A methionine three residues from the end of the chain stands out at this site, a flexible, greasy side chain on a strand between a lysine and a valine. The target is a DUF493 domain-containing protein from unclassified Candidatus Omnitrophota, and the binder is a 122-residue nanobody.

Target sequence: MSERLPSVPKLQFPIICHYRIIAVNRNEISVDIESVLKKFEVKTKLQDGNKSNKSNYLSFGVDINVKSKEEMCKVNSDLLNVEGVKMVL

Starting nanobody: QVQLQESGGGLVQAGGSLRLSCAASGTTDDFLMQGWYRQAPGKEREFVATIAAGDLTTYADSVKGRFTISRDNAKNTVYLQMNSLKPEDTAVYYCAVFERDEEEEDEFEEYWGQGTQVTVSS

In silico complex, binder last:
């Protein structure tokens, strides 16, 4: 059975997006992430998530009021540019 | 286990184009993110382009408008179309796949290819 997503639905901005950020556990990783987040309308404090049992990754959660598709892409791009950030979900 | 096979690198003149391919053996329907990263001599690895579940694509500023990431789900293959290549694009390009660990919900598996050299001459 093939699970295919349907065509992309039309997004109505602004929309609150729930981000999960997966990063290596290094000194100042949360400070560097927070520095990026200052550019956006953050709705929640950066929340420390669970530490990975299998690897030394940290998981962070944050909600951002995203005002356009261009800003959605910018959030992802800026976070991925932080040294040690592996994924933005 | 996911195994990744990269192809399509090589030597190209500035302004030219290359298409990189990354074929994955194993499951890709449960991936969290797939992407391309590069490392130039003496520099740290940097992200180039990623595609997440739901086909959300993200590009590094240095490649936006020139590179396009895409995926063929039927072939379990991710592509990077590189146009208008510049000497500063010279690097080893690595394919990566990140998947949710089936046994531990908070764990992620990362898989990397061996890399393919892209050299852009002026």
């Amino acid at each position: 059975m093939s699970e295919r997503l349907p065509s992309v639905p039309k997004l109505q901005f602004p929309i609150i997006c729930h981000y999960r950020i997966i990063a290596v556990n290094r000194n100042e990783i949360s400070v560097d992430i927070e520095s990026v987040l200052k550019k956006f309308e953050v709705k929640t404090k950066l929340q420390d998530g669970n530490k990975s049992n299998k690897s030394n990754y940290l998981s962070f959660g944050v909600d951002i009021n995203v005002k356009s598709k261009e800003e959605m892409c910018k959030v992802n791009s800026d976070l991925l540019n932080v040294e040690g950030v592996k994924m933005v979900l | 286990q996911v195994q990744l096979q990269e192809s399509g690198g090589g030597l190209v003149q500035a302004g030219g184009s290359l298409r990189l391919s990354c074929a994955a053996s194993g499951t890709t329907d449960d991936f969290l993110m797939q992407g391309w990263y590069r490392q130039a001599p003496g520099k740290e690895r940097e992200f180039v382009a990623t595609i997440a579940a739901g086909d959300l694509t993200t590009y590094a500023d240095s490649v936006k408008g020139r590179f396009t990431i895409s995926r063929d789900n039927a072939k379990n293959t991710v592509y990077l179309q590189m146009n208008s290549l510049k000497p500063e694009d010279t690097a080893v390009y690595y394919c990566a796949v990140f998947e949710r660990d089936e046994e531990e919900e908070d764990e992620f598996e990362e898989y990397w290819g061996q890399g393919t050299q892209v050299t852009v001459s002026s």

Every structure and binding outcome here is computed, and nothing is measured. Numbering runs sequentially along each chain, without an antibody scheme. Mutations always belong to the nanobody, and each trial builds on the running best, initially the starting design.

Trial 1 is D106S+E107D in CDR3. The starting design has no reliable pose, so its residues have no contacts to assign. Set against the running best, the variant's predicted binding is indistinguishable. D107 hydrogen-bonds to target S52 and the N53 backbone, while S106 grazes target N50 and S52. These loop contacts apparently aren't enough, and neither mutation is kept.

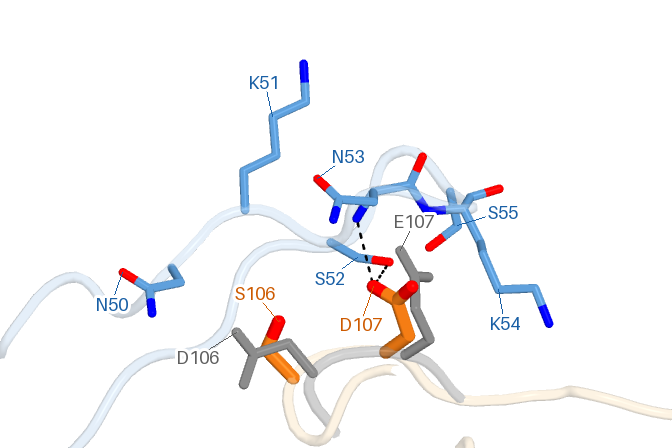
E107D and D106S beside target N50 through S55, with old side chains gray, new ones orange and target residues blue. The close-ups each come from a single predicted structure, whose polar contacts are dashed; some don't hold up in repeat predictions, and the text doesn't count them.

Trial 2, Y59N+E104I, changes a CDR2 tyrosine and a CDR3 glutamate, both without established contacts. There is reason to expect binding that is neither stronger nor weaker. N59 only brushes target S77 and I104 only brushes target N53, probably too little to matter. The starting design stays.

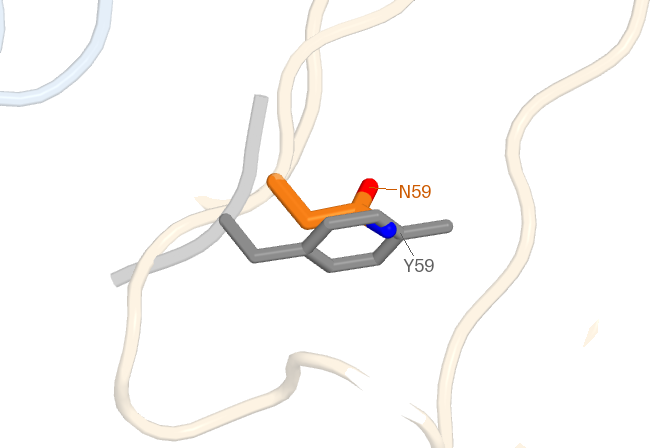
Y59N, with no target residue close enough to draw.

Trial 3 combines A53E+D55G in CDR2 with E107D, again with no known contacts to lose. In the prediction, this variant seems to bind about as strongly as the running best. D107 hydrogen-bonds to target S52 and S55, but E53 and G55 find no steady partner, which may limit their effect. Nothing carries forward.

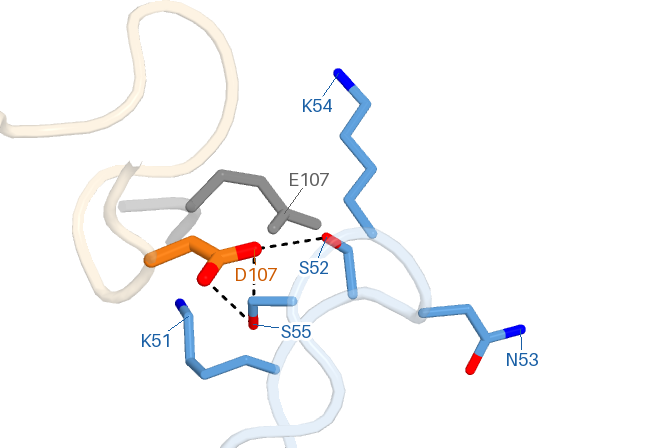
E107D beside target K51 through S55.

Trial 4 is L32I+M33L+D106Y, two CDR1 changes and one in CDR3, all at positions still unplaced against the target. Predicted binding comes out weaker than for the running best. The variant has no dependable pose either, so contacts can't explain the drop, and it is discarded.

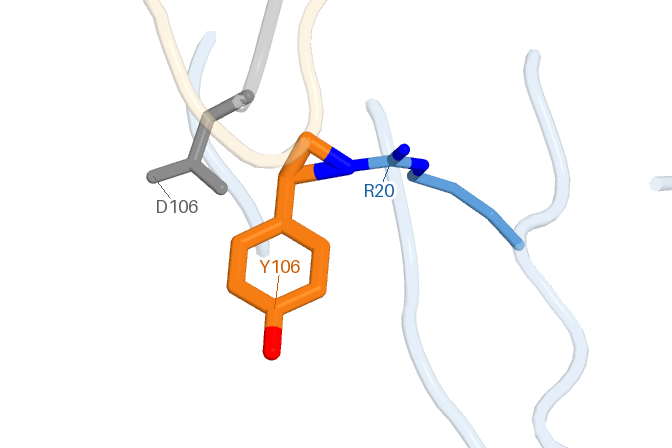
D106Y near target R20, with the old binder laid onto the new pose.

Trial 5, M33Q+E104D, puts an amide in CDR1 and shortens a CDR3 acid, neither position having a defined partner. Against the running best, its computed binding is superior, and it takes over. Q33 packs against target M87 and hydrogen-bonds to the K86 backbone. D104 lies against target S52 and N53, hydrogen-bonding to the latter's side chain and backbone. Anchoring both strand and loop plausibly settles the pose, though the credit can't be divided.

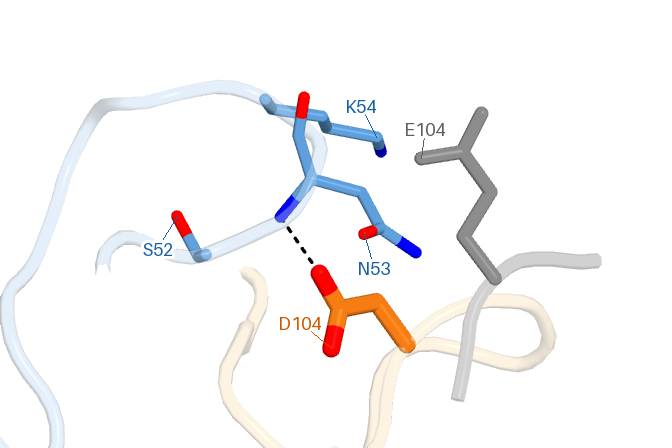
E104D beside target S52, N53 and K54.

Trial 6 is Y59I+E110S. Y59 grazes target S77, while E110 in CDR3 hydrogen-bonds to target Y57 and forms a salt bridge with K86. We can expect this pair to weaken binding. No reliable pose remains, and the pair is dropped. Serine lacks glutamate's charge and reach, making it the likelier culprit, though it isn't tested alone.

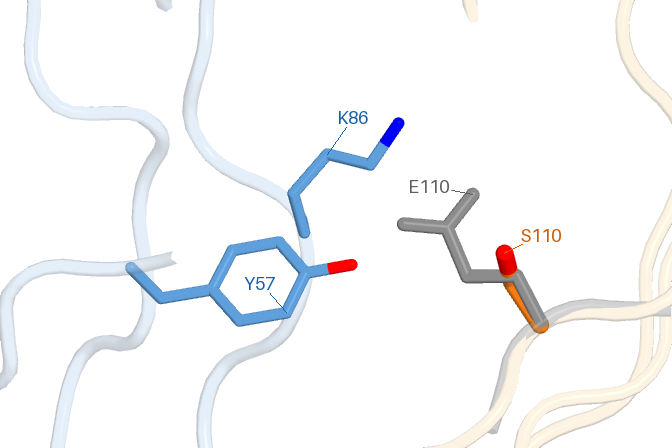
E110S near target Y57 and K86, with the variant laid onto the earlier pose.

Trial 7, Q33Y+E107Y, introduces two tyrosines. Q33 holds the target's K86 backbone and M87, and E107 hydrogen-bonds to target S52 and N56 while resting against K54 and Y57. The modelled variant seems to bind less strongly than the running best. Its pose becomes uncertain, perhaps because rigid rings can't reproduce those polar contacts, and it is set aside.

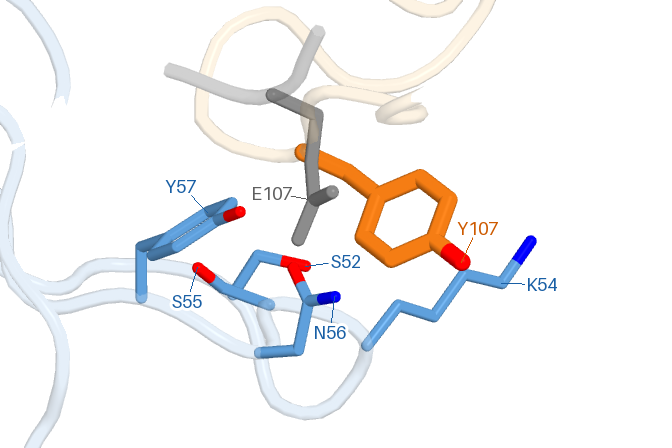
E107Y beside target S52 and K54 through Y57.

Trial 8 is Q33S+F108I. Q33 has the same strand contacts, and F108 in CDR3 packs against target I22, Y57, K86 and M87. Computed binding comes out much weaker, so the running best stands. The variant can't be placed confidently. Serine may be too short to reach the strand, and branched isoleucine may cover that broad patch poorly.

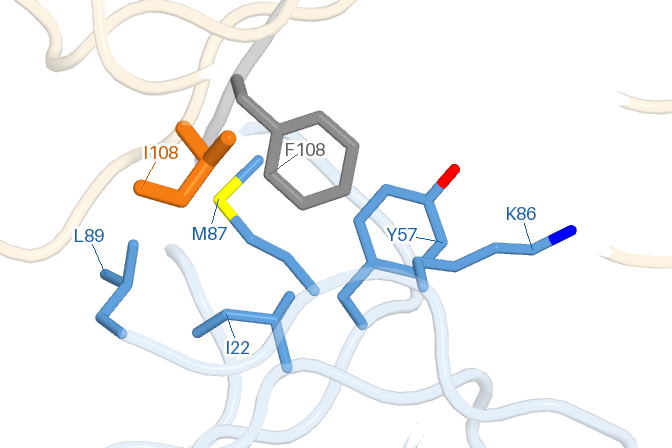
F108I among target I22, Y57, K86, M87 and L89.

Trial 9 is A52L alone, at a CDR2 alanine with no steady target contact. Compared with the running best, its predicted binding is superior, and L52 is kept. The leucine just reaches target V88 and L89. Extra hydrophobic surface beside the strand's end is a reasonable explanation, although such light contact may not account for everything.

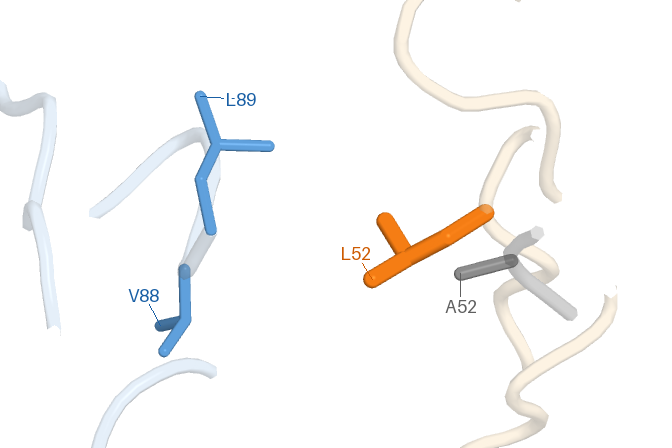
A52L beside target V88 and L89.

Trial 10, E110D, removes one methylene from the acid that engages target Y57 and K86. There is reason to expect weaker binding, and E110 stays. D110 retains the Y57 hydrogen bond but loses the salt bridge. Elsewhere, binder D106 loses its links to target R20 and S59, F108 leaves target K86, and E107 gains a hydrogen bond to the target's S55 backbone. Since the charge is unchanged, reach appears to matter.

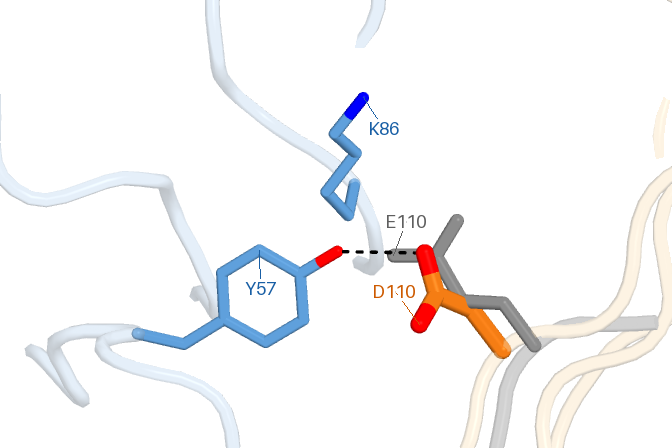
E110D beside target Y57 and K86.

Trial 11 is L52Y+E110Y, replacing the leucine that skims target V88 and L89 and the glutamate paired with Y57 and K86. This variant seems, as modelled, to bind far less strongly, and it goes no further. There is no trustworthy pose. Tyrosine can't form the salt bridge, and a ring at binder position 52 may add crowding.

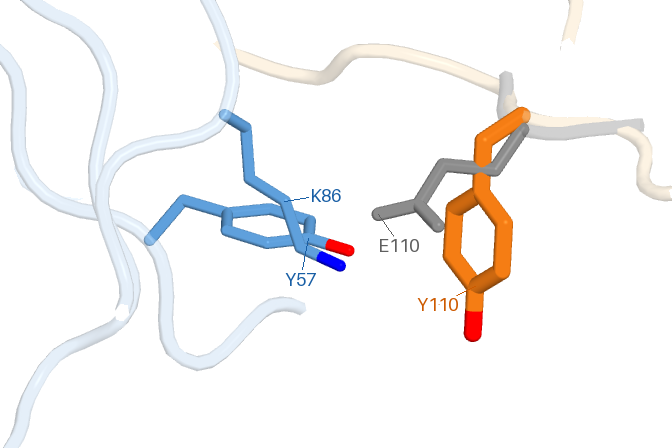
E110Y near target Y57 and K86, with the variant laid onto the earlier pose.

Trial 12 is D55G+E107D+F108Y. D55 has no steady partner, E107 now hydrogen-bonds to target S52, and F108 covers target I22, Y57, K86 and M87. Predicted binding comes out stronger, and all three carry forward. D107 holds S52 and adds target S55 and K54. Y108 keeps the patch except K86, G55 makes no steady contact, and binder D106 loses its hydrogen bond to target S59. D55G and E107D appeared without benefit in trial 3, so the gain may depend on Y108 or on the now settled pose.

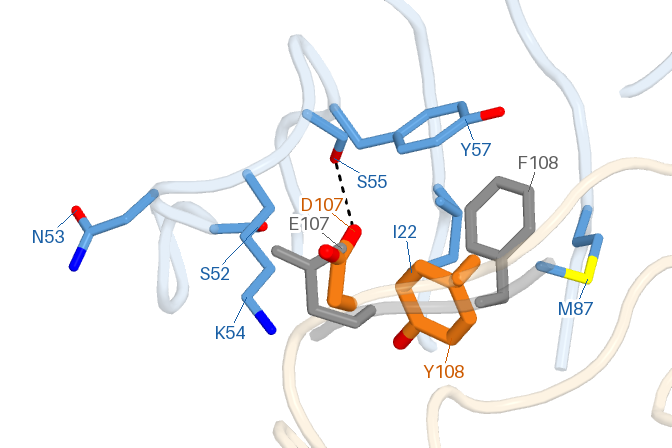
E107D and F108Y with target I22, S52 through S55, Y57 and M87.

Trial 13 is L52W+Y59F+F98G. L52 and Y59 lightly touch the target's strand end and S77 respectively, while F98 in CDR3 packs against target K86 and M87. Set against the running best, computed binding is far inferior, and the variant is dropped. No convincing pose survives. Glycine removes a whole packing ring and may loosen CDR3, though tryptophan's bulk could also contribute.

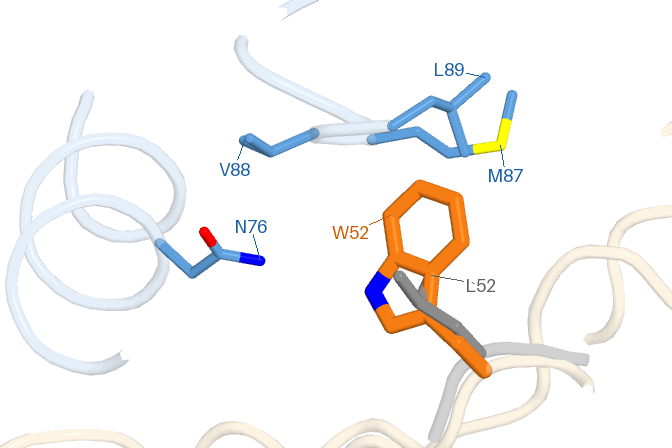
L52W near target N76, M87, V88 and L89, with the variant laid onto the earlier pose.

Trial 14 is L56G+E99K+E105P. L56 in CDR2 brushes target N76, and the two CDR3 glutamates have no steady contacts. These mutations are expected to strengthen binding, and the variant becomes the running best. None of the new residues steadily touches the target, although E110 gains packing against target K86. Proline might stiffen CDR3, and shedding negative charge might ease repulsion within that acidic loop, but the contacts don't settle it.

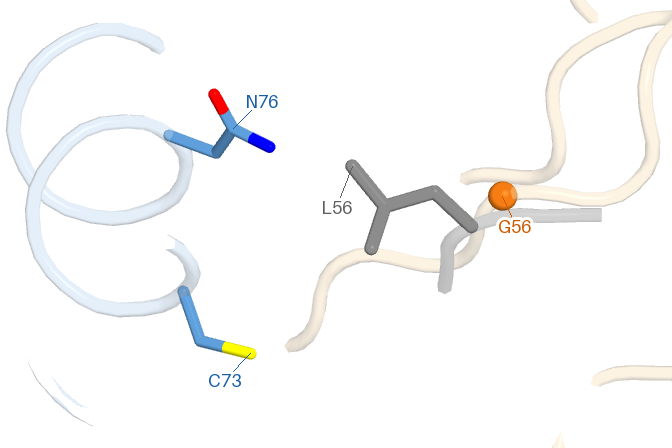
L56G near target C73 and N76.

Trial 15, L32Y+F98Q, changes two residues that lie against target M87, with F98 also contacting K86. The prediction suggests this variant binds much less strongly, so neither is kept. The pose is no longer reliable. A polar amide and a bulkier ring probably disturb the hydrophobic fit around the methionine.

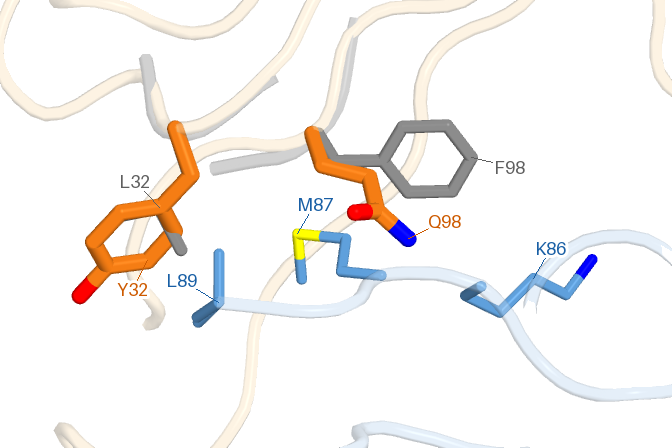
L32Y and F98Q near target K86, M87 and L89, with the variant laid onto the earlier pose.

Trial 16 is A53W+T58N+D106G. A53 has no steady contact, T58 in CDR2 sits against target helix residues N76, S77 and L80, and D106 hydrogen-bonds to target N50. Modelled binding comes out far weaker, and the running best stays. The pose shifts: N58 hydrogen-bonds to N76 but leaves S77, G106 bonds to target S52 through its backbone, and W53 finds no partner. Binder D104 loses its bond to the target's N53 backbone, and D107 its packing on S52. The new hydrogen bonds apparently can't make up for the disturbed loop contacts.

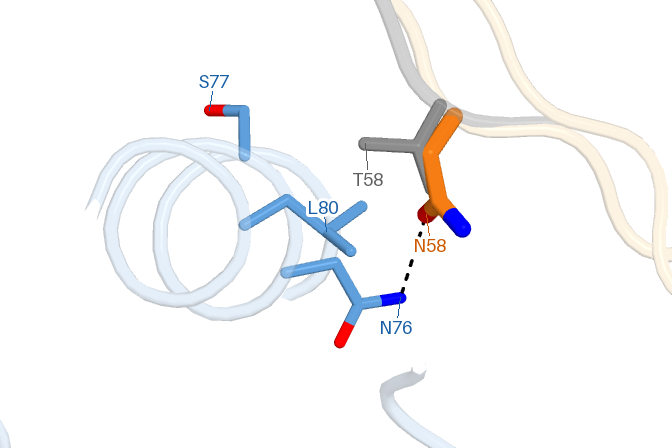
T58N beside target N76, S77 and L80.

Trial 17 is T58F+D107T+Y108L. T58 rests on that helix, D107 against target S52, and Y108 on target I22, Y57 and M87. Against the running best, predicted binding is far inferior, and the variant is discarded. It has no dependable pose. Phenylalanine may crowd the helix, and leucine, like isoleucine earlier, may be a poor substitute for a ring.

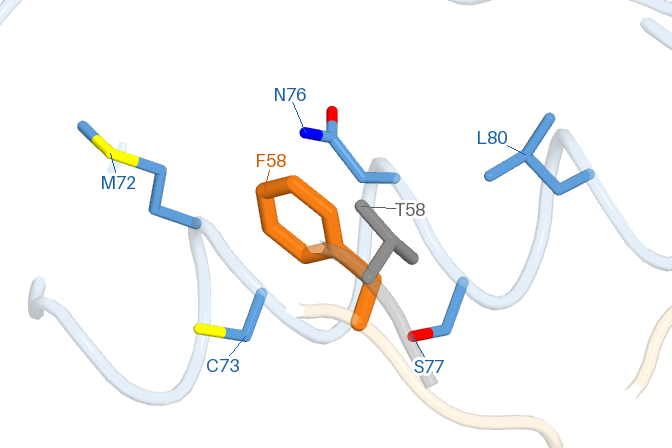
T58F near target M72, C73, N76, S77 and L80.

The overall best comes from trial 14 and carries M33Q+A52L+D55G+L56G+E99K+E104D+E105P+E107D+F108Y. It is predicted to bind far better than the start, with moderate confidence in its interface.

Final nanobody: QVQLQESGGGLVQAGGSLRLSCAASGTTDDFLQQGWYRQAPGKEREFVATILAGGGTTYADSVKGRFTISRDNAKNTVYLQMNSLKPEDTAVYYCAVFKRDEEDPDDYEEYWGQGTQVTVSS

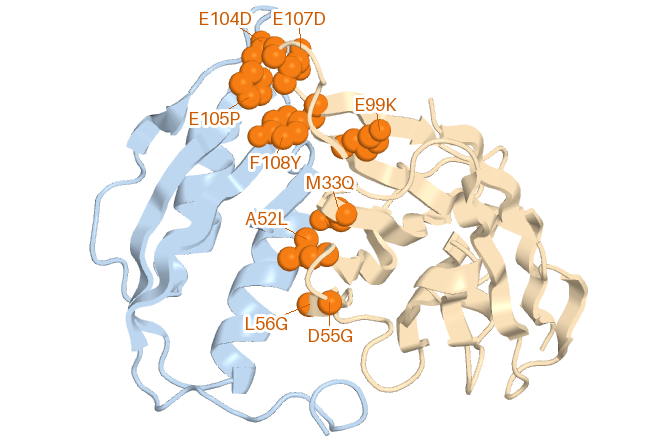
The final complex, with the target pale blue, the binder pale orange and side chains that differ from the start as orange spheres.

For this target, the predictions favor enclosing M87 with binder L32, Q33, F98 and Y108. That means aromatics at 98 and 108, and an amide at 33 that can reach the target's K86 backbone. The two best-isolated preferences are leucine over alanine at 52, and glutamate over aspartate at 110, where it spans target Y57 and K86. Short acids at 104, 106 and 107 suit the target's polar loop from N50 to N53.

On the target's helix, the models favor compact T58, alongside framework F47 against target S77, L80 and N81. Framework D61 forms a salt bridge with target K74, although it also sits near the target's acidic D78, as binder E44 does near target E83. None of these three framework positions is varied here.

The predictions argue against shortening or neutralizing E110, removing the rings at 98 or 108, and adding large aromatics at 32, 33, 52 or 58. Apart from E110D, those warnings come from combined mutations, so each is less certain individually.